The target is DNA-directed RNA polymerase subunit H from an unclassified member of Candidatus Micrarchaeota.

Target sequence: MVGKGFKHFLLPRVELEKNPEAILKKLKLDSVKRLPRVKAEDPSLEGIECKPGDMVRVENKNPVTGLKEEYYRVVVE

Starting minibinder: SNPLPDFDADLARIENAKSEKELSRAASAAIQSVRDKFPGEAQRILGFKDDMRELVERLLKDGKRRRLGELLEKHWLEFAGSQ

A model of the two together, with the target as the first chain:
Amino acid sequence: MVGKGFKHFLLPRVELEKNPEAILKKLKLDSVKRLPRVKAEDPSLEGIECKPGDMVRVENKNPVTGLKEEYYRVVVE
Amino acid sequence: SNPLPDFDADLARIENAKSEKELSRAASAAIQSVRDKFPGEAQRILGFKDDMRELVERLLKDGKRRRLGELLEKHWLEFAGSQ
Repeated sequence: MVGKGFKHFLLPRVELEKNPEAILKKLKLDSVKRLPRVKAEDPSLEGIECKPGDMVRVENKNPVTGLKEEYYRVVVE
Repeated sequence: SNPLPDFDADLARIENAKSEKELSRAASAAIQSVRDKFPGEAQRILGFKDDMRELVERLLKDGKRRRLGELLEKHWLEFAGSQ
């Protein structure tokens, strides 16, 4: 039976970061290359107009602590 | 392209595990490697945590490997709760 006993994957909330240089300064990083990557075709980027090199903000909920966790990824081909 | 340059091999070893003992060893080693190599790089640690979660979901959806996915999920929950 489709859906019965099946856990739905919850896509993270993802938004294009409009001020990546300010984020790099806040995180004390010298380059977006220090960030984890996400492919431009990743389903979590659906509806976001972005290209390789762009920074995106990712928000997930930690299921153990119940707290929201926010971090950044760089879009790659 | 790789989400975390140094962790692709670790994630591949977990995904390729064929027994519960092999999976537990691979998962524990990957988590320890992330913590040892990048203690001050919170962004990469959080990225790895999400990549591992995605692998859990892939294994759980694969009927032939669901048992391994359940075991990986236990490792993932322990990792997610430790920080």

Every structure and every change in binding described here is computed, taken from a prediction model's assessment of the interface, and none has been measured.

The first mutant changes binder Arg66 to Asp, at a helix 4 position with no stable contact to the target. Computed binding goes down sharply, and the starting design remains the incumbent. The mutant cannot be placed on the target with confidence. Contacts do not explain this, though reversing a charge might disturb the binder's own fold.

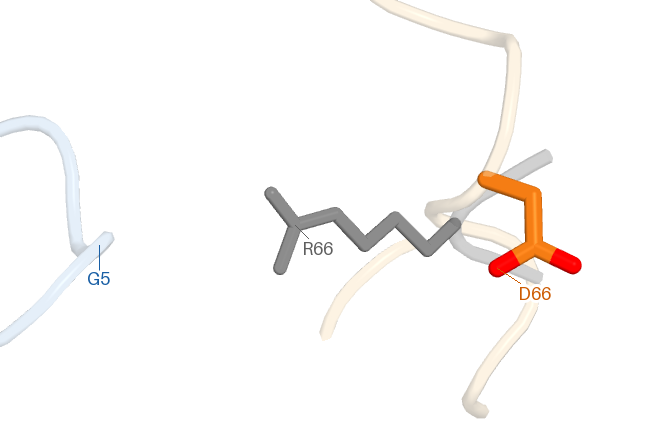
Arg66 to Asp is overlaid on the incumbent's pose, with the old side chain in gray, the new one in orange and target Gly5 in blue. These views use one predicted model apiece and draw its polar contacts as dashes; the discussion ignores those that don't recur across predictions.

Next come Arg44 to Glu and Asp50 to Asn, both in binder helix 3. Arg44 lies against target Arg34, while Asp50 hydrogen-bonds to target Asn60 and Tyr71 and rests on that tyrosine. The pair ranks far worse, with no reliable binding mode. Asn keeps the shape of Asp but loses the charge and swaps an acceptor for a donor, which may matter here, although either mutation could be responsible.

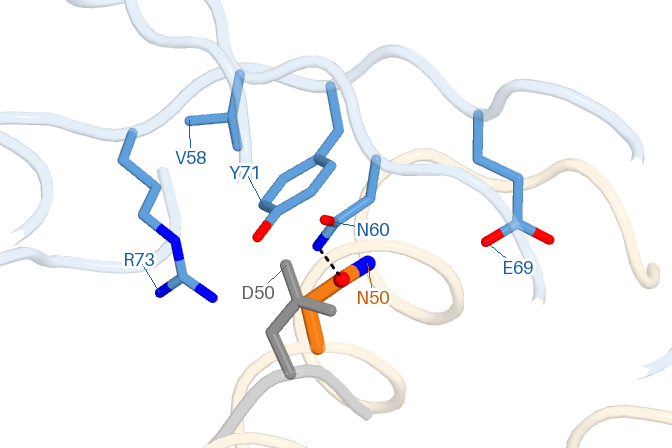
Asp50 to Asn is shown with target Val58, Asn60, Glu69, Tyr71 and Arg73.

A related mutant combines Arg44 to Asp with Asp50 to Asn, altering the same contacts with target Arg34, Asn60 and Tyr71. It is expected to reduce affinity greatly, and its placement is again uncertain. Shortening the acid at position 44 rescues nothing, so suspicion falls on what the two mutants share: a negative charge there and Asn50.

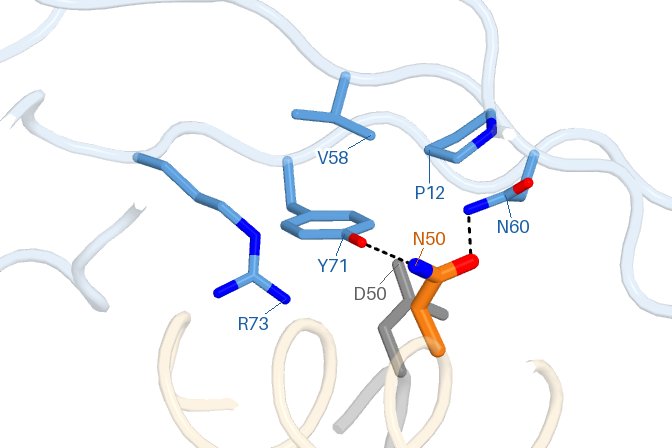
Asp50 to Asn appears among target Pro12, Val58, Asn60, Tyr71 and Arg73.

Pro5 to Asp changes a residue in the binder's N-terminal loop that has no lasting target contact, and comes with Asp50 to Thr, opposite target Asn60 and Tyr71. This mutant ranks worse. Asp5 forms a salt bridge with target Arg37 and Thr50 keeps both hydrogen bonds, but binder Ala80 loses its backbone hydrogen bond to target Asn62. Hydrogen bonding alone may not replace the carboxylate at position 50, though losing the rigid proline could also cost something.

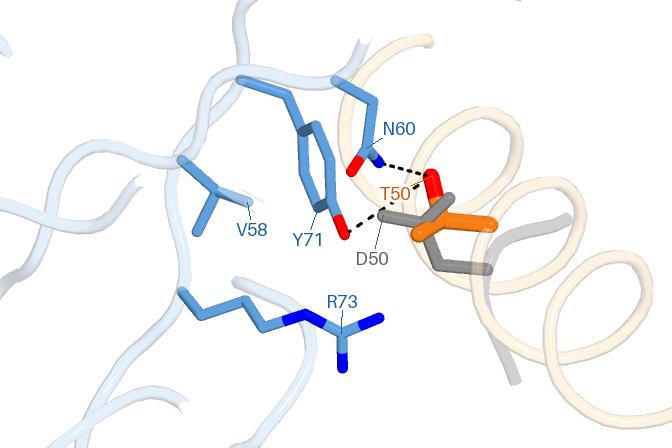
Asp50 to Thr is drawn with target Val58, Asn60, Tyr71 and Arg73.

Ser1 to Glu, at the binder's unengaged N-terminus, is paired with Asp50 to Phe, which replaces the partner of target Asn60 and Tyr71. Computed binding drops steeply, and no dependable complex emerges. Phe50 is the likelier cause, since its bulky ring can make neither hydrogen bond.

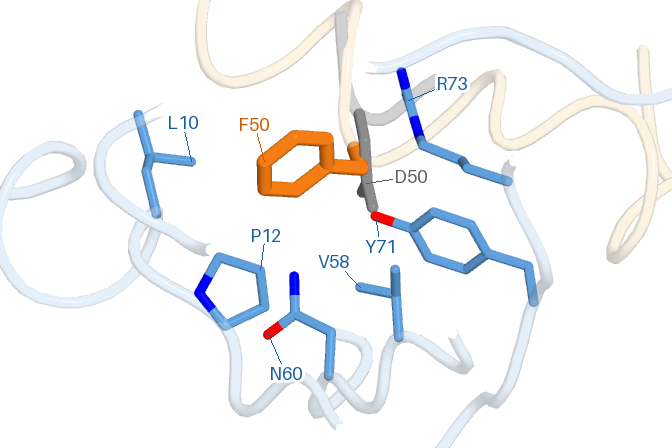
Asp50 to Phe is shown with target Leu10, Pro12, Asn60, Tyr71 and Arg73.

Arg44 to Glu now comes with Gly81 to Met in helix 4. Arg44 leans on target Arg34, and Gly81 only grazes target Val64. The combination is expected to reduce affinity. Met81 does pack against Val64, but Glu44 hardly reaches target Arg34 or Pro36. Binder Glu41 loses its salt bridge to Arg34, and Ala80 its bond to target Asn62, losses that may outweigh the new packing. Since Glu44 allows a defined complex here, Asn50 probably contributes to the larger drop seen earlier.

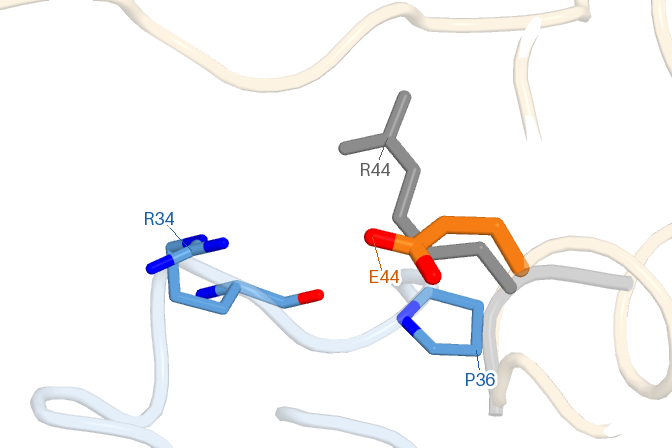
Arg44 to Glu is shown beside target Arg34 and Pro36.

Lys49 to Arg is a single mutation in helix 3, where the lysine forms a salt bridge with target Glu69. Computed binding goes up, and this becomes the incumbent. Arg49 keeps the salt bridge and also packs against Pro63 in a target loop. That added contact from the broader side chain is the likely benefit.

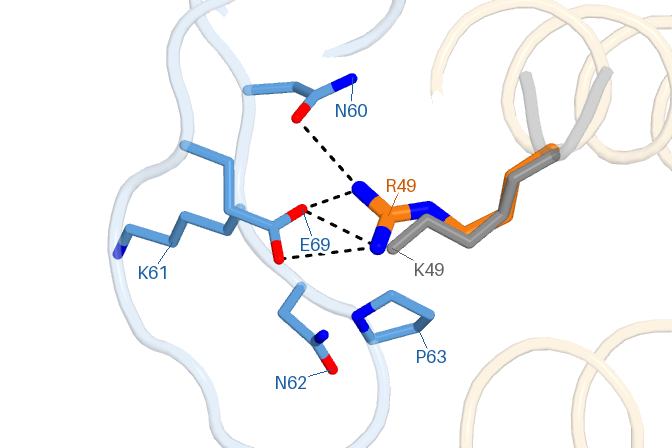
Lys49 to Arg appears with target Asn60, Lys61, Asn62, Pro63 and Glu69.

On that background, Leu46 to Trp and Asp50 to Gln alter two helix 3 residues that sit against target Tyr71, with Asp50 also bonding to it and to target Asn60. The mutant ranks far worse and has no convincing docked position. Both side chains grow, so crowding over the tyrosine is plausible, as is a penalty for the missing charge.

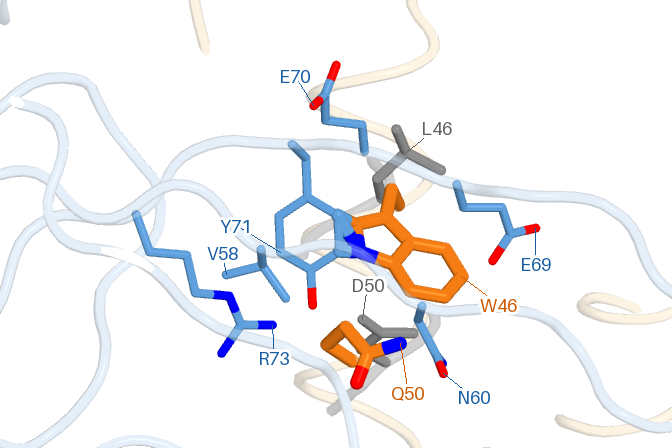
Leu46 to Trp and Asp50 to Gln are drawn with target Asn60, Glu69, Tyr71 and Arg73.

Phe7 to Trp, in the N-terminal loop, and Ala42 to Arg, in helix 3, replace residues that make no consistent target contact. Together they are expected to enhance affinity greatly, and both join the incumbent. Trp7 settles against target Pro36, as does binder Gln43, while Arg42 hydrogen-bonds to the backbone of target Glu70. Binder Ala80 gives up contact with target Pro63. The larger side chains seem to widen the interface, though their contributions cannot be separated.

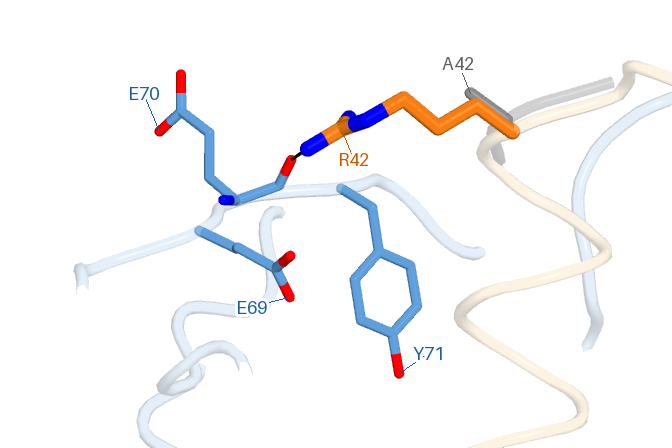
Ala42 to Arg is shown alongside target Glu69, Glu70 and Tyr71.

Leu46 to Val and Gly47 to Leu change neighbors in helix 3. Leu46 rests on target Tyr71, and the Gly47 backbone hydrogen-bonds to target Arg73. Computed binding falls a long way, leaving no trustworthy pose. Valine is shorter and less suited to a helix than leucine, and a side chain at position 47 may block the close approach that glycine permits.

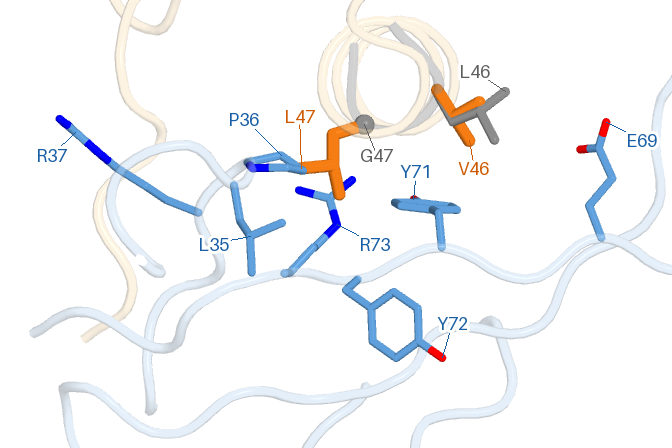
Leu46 to Val and Gly47 to Leu are overlaid on the incumbent's pose, with target Leu35, Pro36, Tyr71, Tyr72 and Arg73.

Arg44 to Val is tried with Gly81 to Ala. In the incumbent, Arg44 hydrogen-bonds to the backbone of target Lys33 and lies against the similarly charged target Arg34, while Gly81 skims target Val64. The mutant ranks better, and both mutations are carried forward. Neither new side chain makes much contact, but the binder's N-terminal loop adjusts. Its Pro3 gains a backbone hydrogen bond to target Arg34 and its Pro5 meets target Arg34 and Leu35, while its Leu4 loses a backbone bond to target Arg37. A small neutral residue at 44 may relieve repulsion and make room for the loop, and Ala81 may steady helix 4.

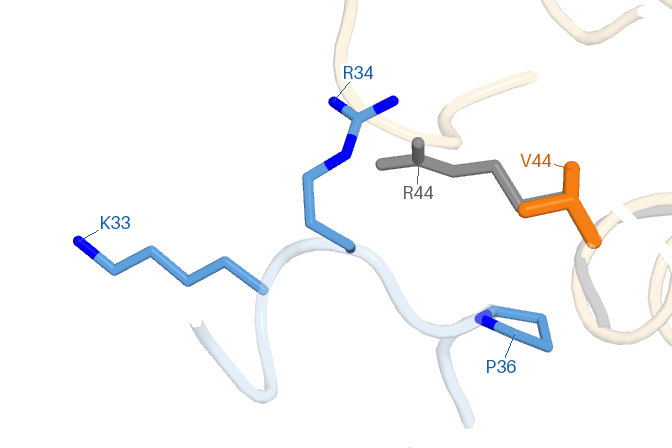
Arg44 to Val appears with target Lys33, Arg34 and Pro36.

Arg49 to Val replaces the residue that pairs with target Glu69 and touches target Pro63. Computed binding is essentially unchanged, so the incumbent keeps Arg49. Valine loses the salt bridge but retains the proline contact, and binder Asp50 and Ala81 gain packing against target Asn60 and Val64, respectively. Arg and Val both reach Pro63 where Lys does not, suggesting that this contact matters more than the charge.

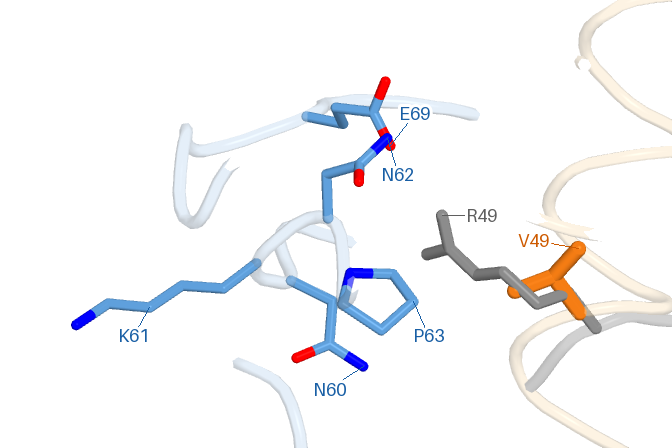
Arg49 to Val is drawn with target Asn60, Lys61, Asn62, Pro63 and Glu69.

Asp6 to Leu and Val44 to Ile come together. Asp6, in the binder loop, forms a salt bridge with target Arg37, and Val44 just brushes target Arg34 and Pro36. The pair is expected to reduce affinity. Ile44 packs against target Leu35 and Pro36, but binder Pro5 loses its hold on that same stretch, and Leu6 scarcely meets Arg37. The lost salt bridge, competition between Ile44 and the loop, or both could account for the result.

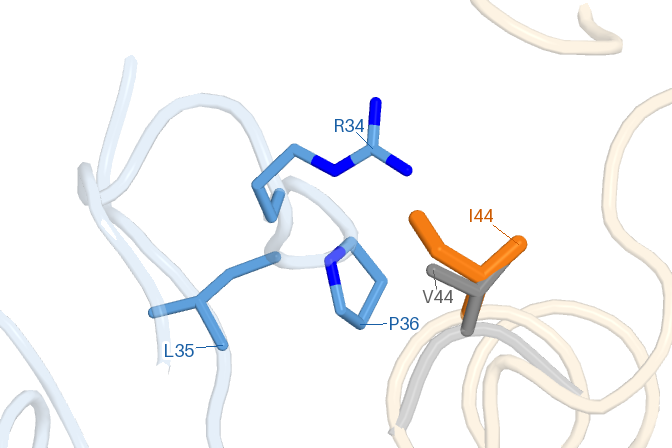
Val44 to Ile is shown with target Arg34, Leu35 and Pro36.

Asp51 to Trp changes the helix 3 residue that forms a salt bridge with target Arg73. It ranks far worse. Trp51 lies against target Pro36 instead, and the binder loop rearranges, with Ser1 and Leu4 finding new contacts as Pro3 and Pro5 let go of target Arg34. The new packing apparently cannot make up for the lost charge pair and the disturbed loop.

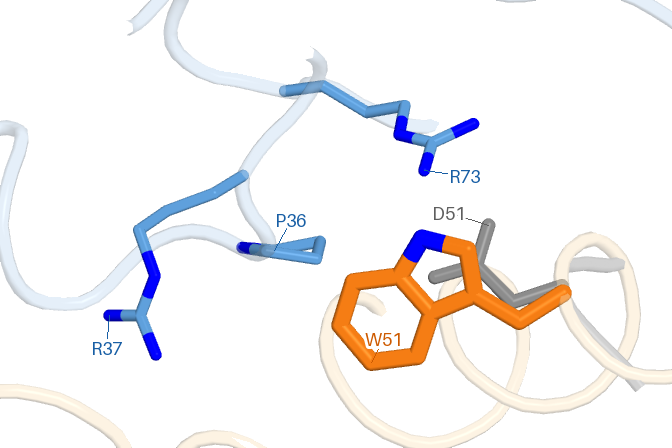
Asp51 to Trp appears with target Pro36, Arg37 and Arg73.

Binder Lys61 to Ala trims a residue farther along helix 3 that has no regular partner on the target. The mutant ranks about level with the incumbent, which stays. Ala61 makes no stable contact either, as expected for a position outside the interface.

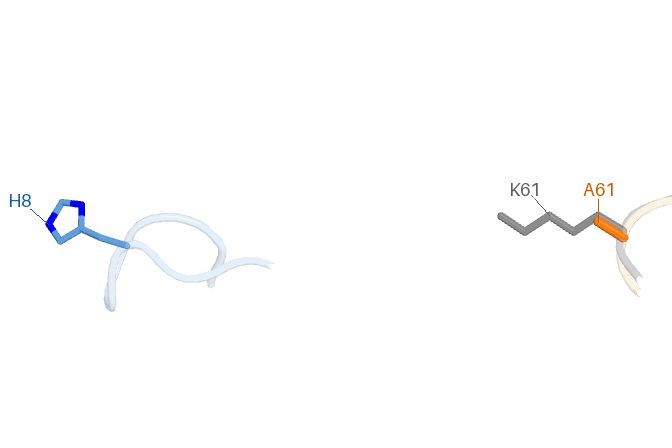
Binder Lys61 to Ala is drawn with target His8.

Pro5 to Ala is combined with Gly47 to Trp. Pro5 covers target Arg34, Leu35 and Pro36, and Gly47 makes its backbone hydrogen bond to target Arg73. Computed binding goes down heavily. Trp47 packs against target Leu35, Pro36 and Tyr71 and bonds to the backbone of target Tyr72, but the whole binder shifts. Ala5 makes no lasting contact, and binder Pro3, Leu4 and Asp6 lose interactions too. The indole probably forces helix 3 into a new position, and removing the proline may loosen the loop further.

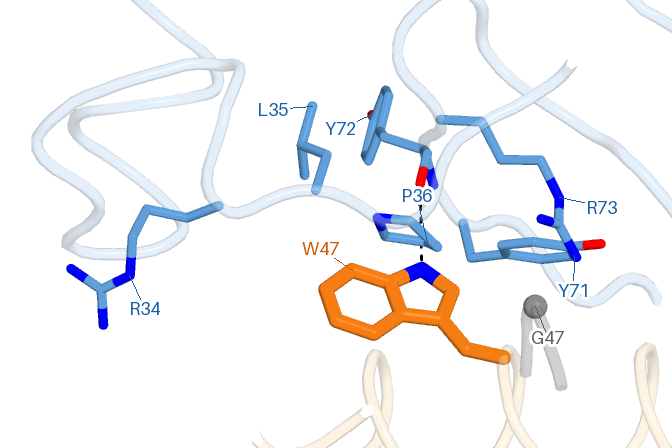
Gly47 to Trp is shown among target Arg34, Leu35, Pro36, Tyr71, Tyr72 and Arg73.

The best design overall carries Phe7 to Trp, Ala42 to Arg, Arg44 to Val, Lys49 to Arg and Gly81 to Ala. It ranks far better than the start, and its interface is predicted with confidence.

Final sequence: SNPLPDWDADLARIENAKSEKELSRAASAAIQSVRDKFPGERQVILGFRDDMRELVERLLKDGKRRRLGELLEKHWLEFAASQ

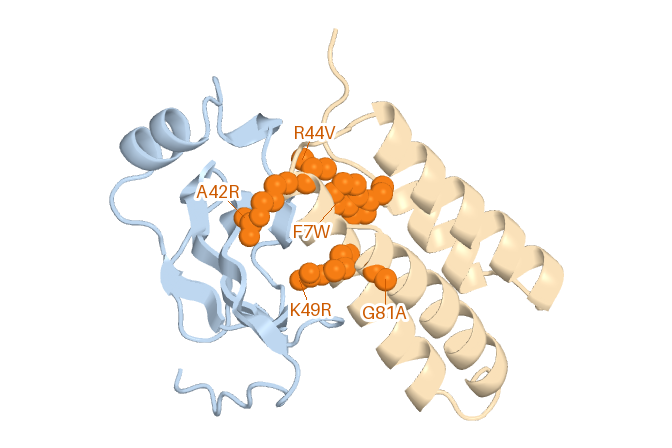
The final complex has the target in pale blue, the binder in pale orange and the side chains that differ from the start as orange spheres.

Against this target, the predictions favor a binder helix held close to the strand running from target Glu69 to Arg73. Binder Gln43, never varied, packs against target Leu27, Leu35 and Tyr71 and bonds to the backbone of target Tyr72. The favored helix also has Leu46 against target Tyr71, glycine at 47, Asp50 bonding to target Asn60 and Tyr71, and Asp51 paired with target Arg73, though of these four only Asp51 is tested alone. Position 49 seems to need a side chain that reaches target Pro63, charged or not.

Around that core, paired mutations support Arg42 reaching the target backbone, Trp7 on target Pro36, and a small neutral residue at 44, which appears to leave room for binder Pro5 along target Arg34 to Pro36. Binder Asp6 and Glu41 supply acids for target Arg37 and Arg34, respectively. The predictions disfavor bulk at 47 or 51, replacing Asp50, an acid at 44 or 66, and new hydrophobic contacts that come at the expense of salt bridges or the N-terminal loop.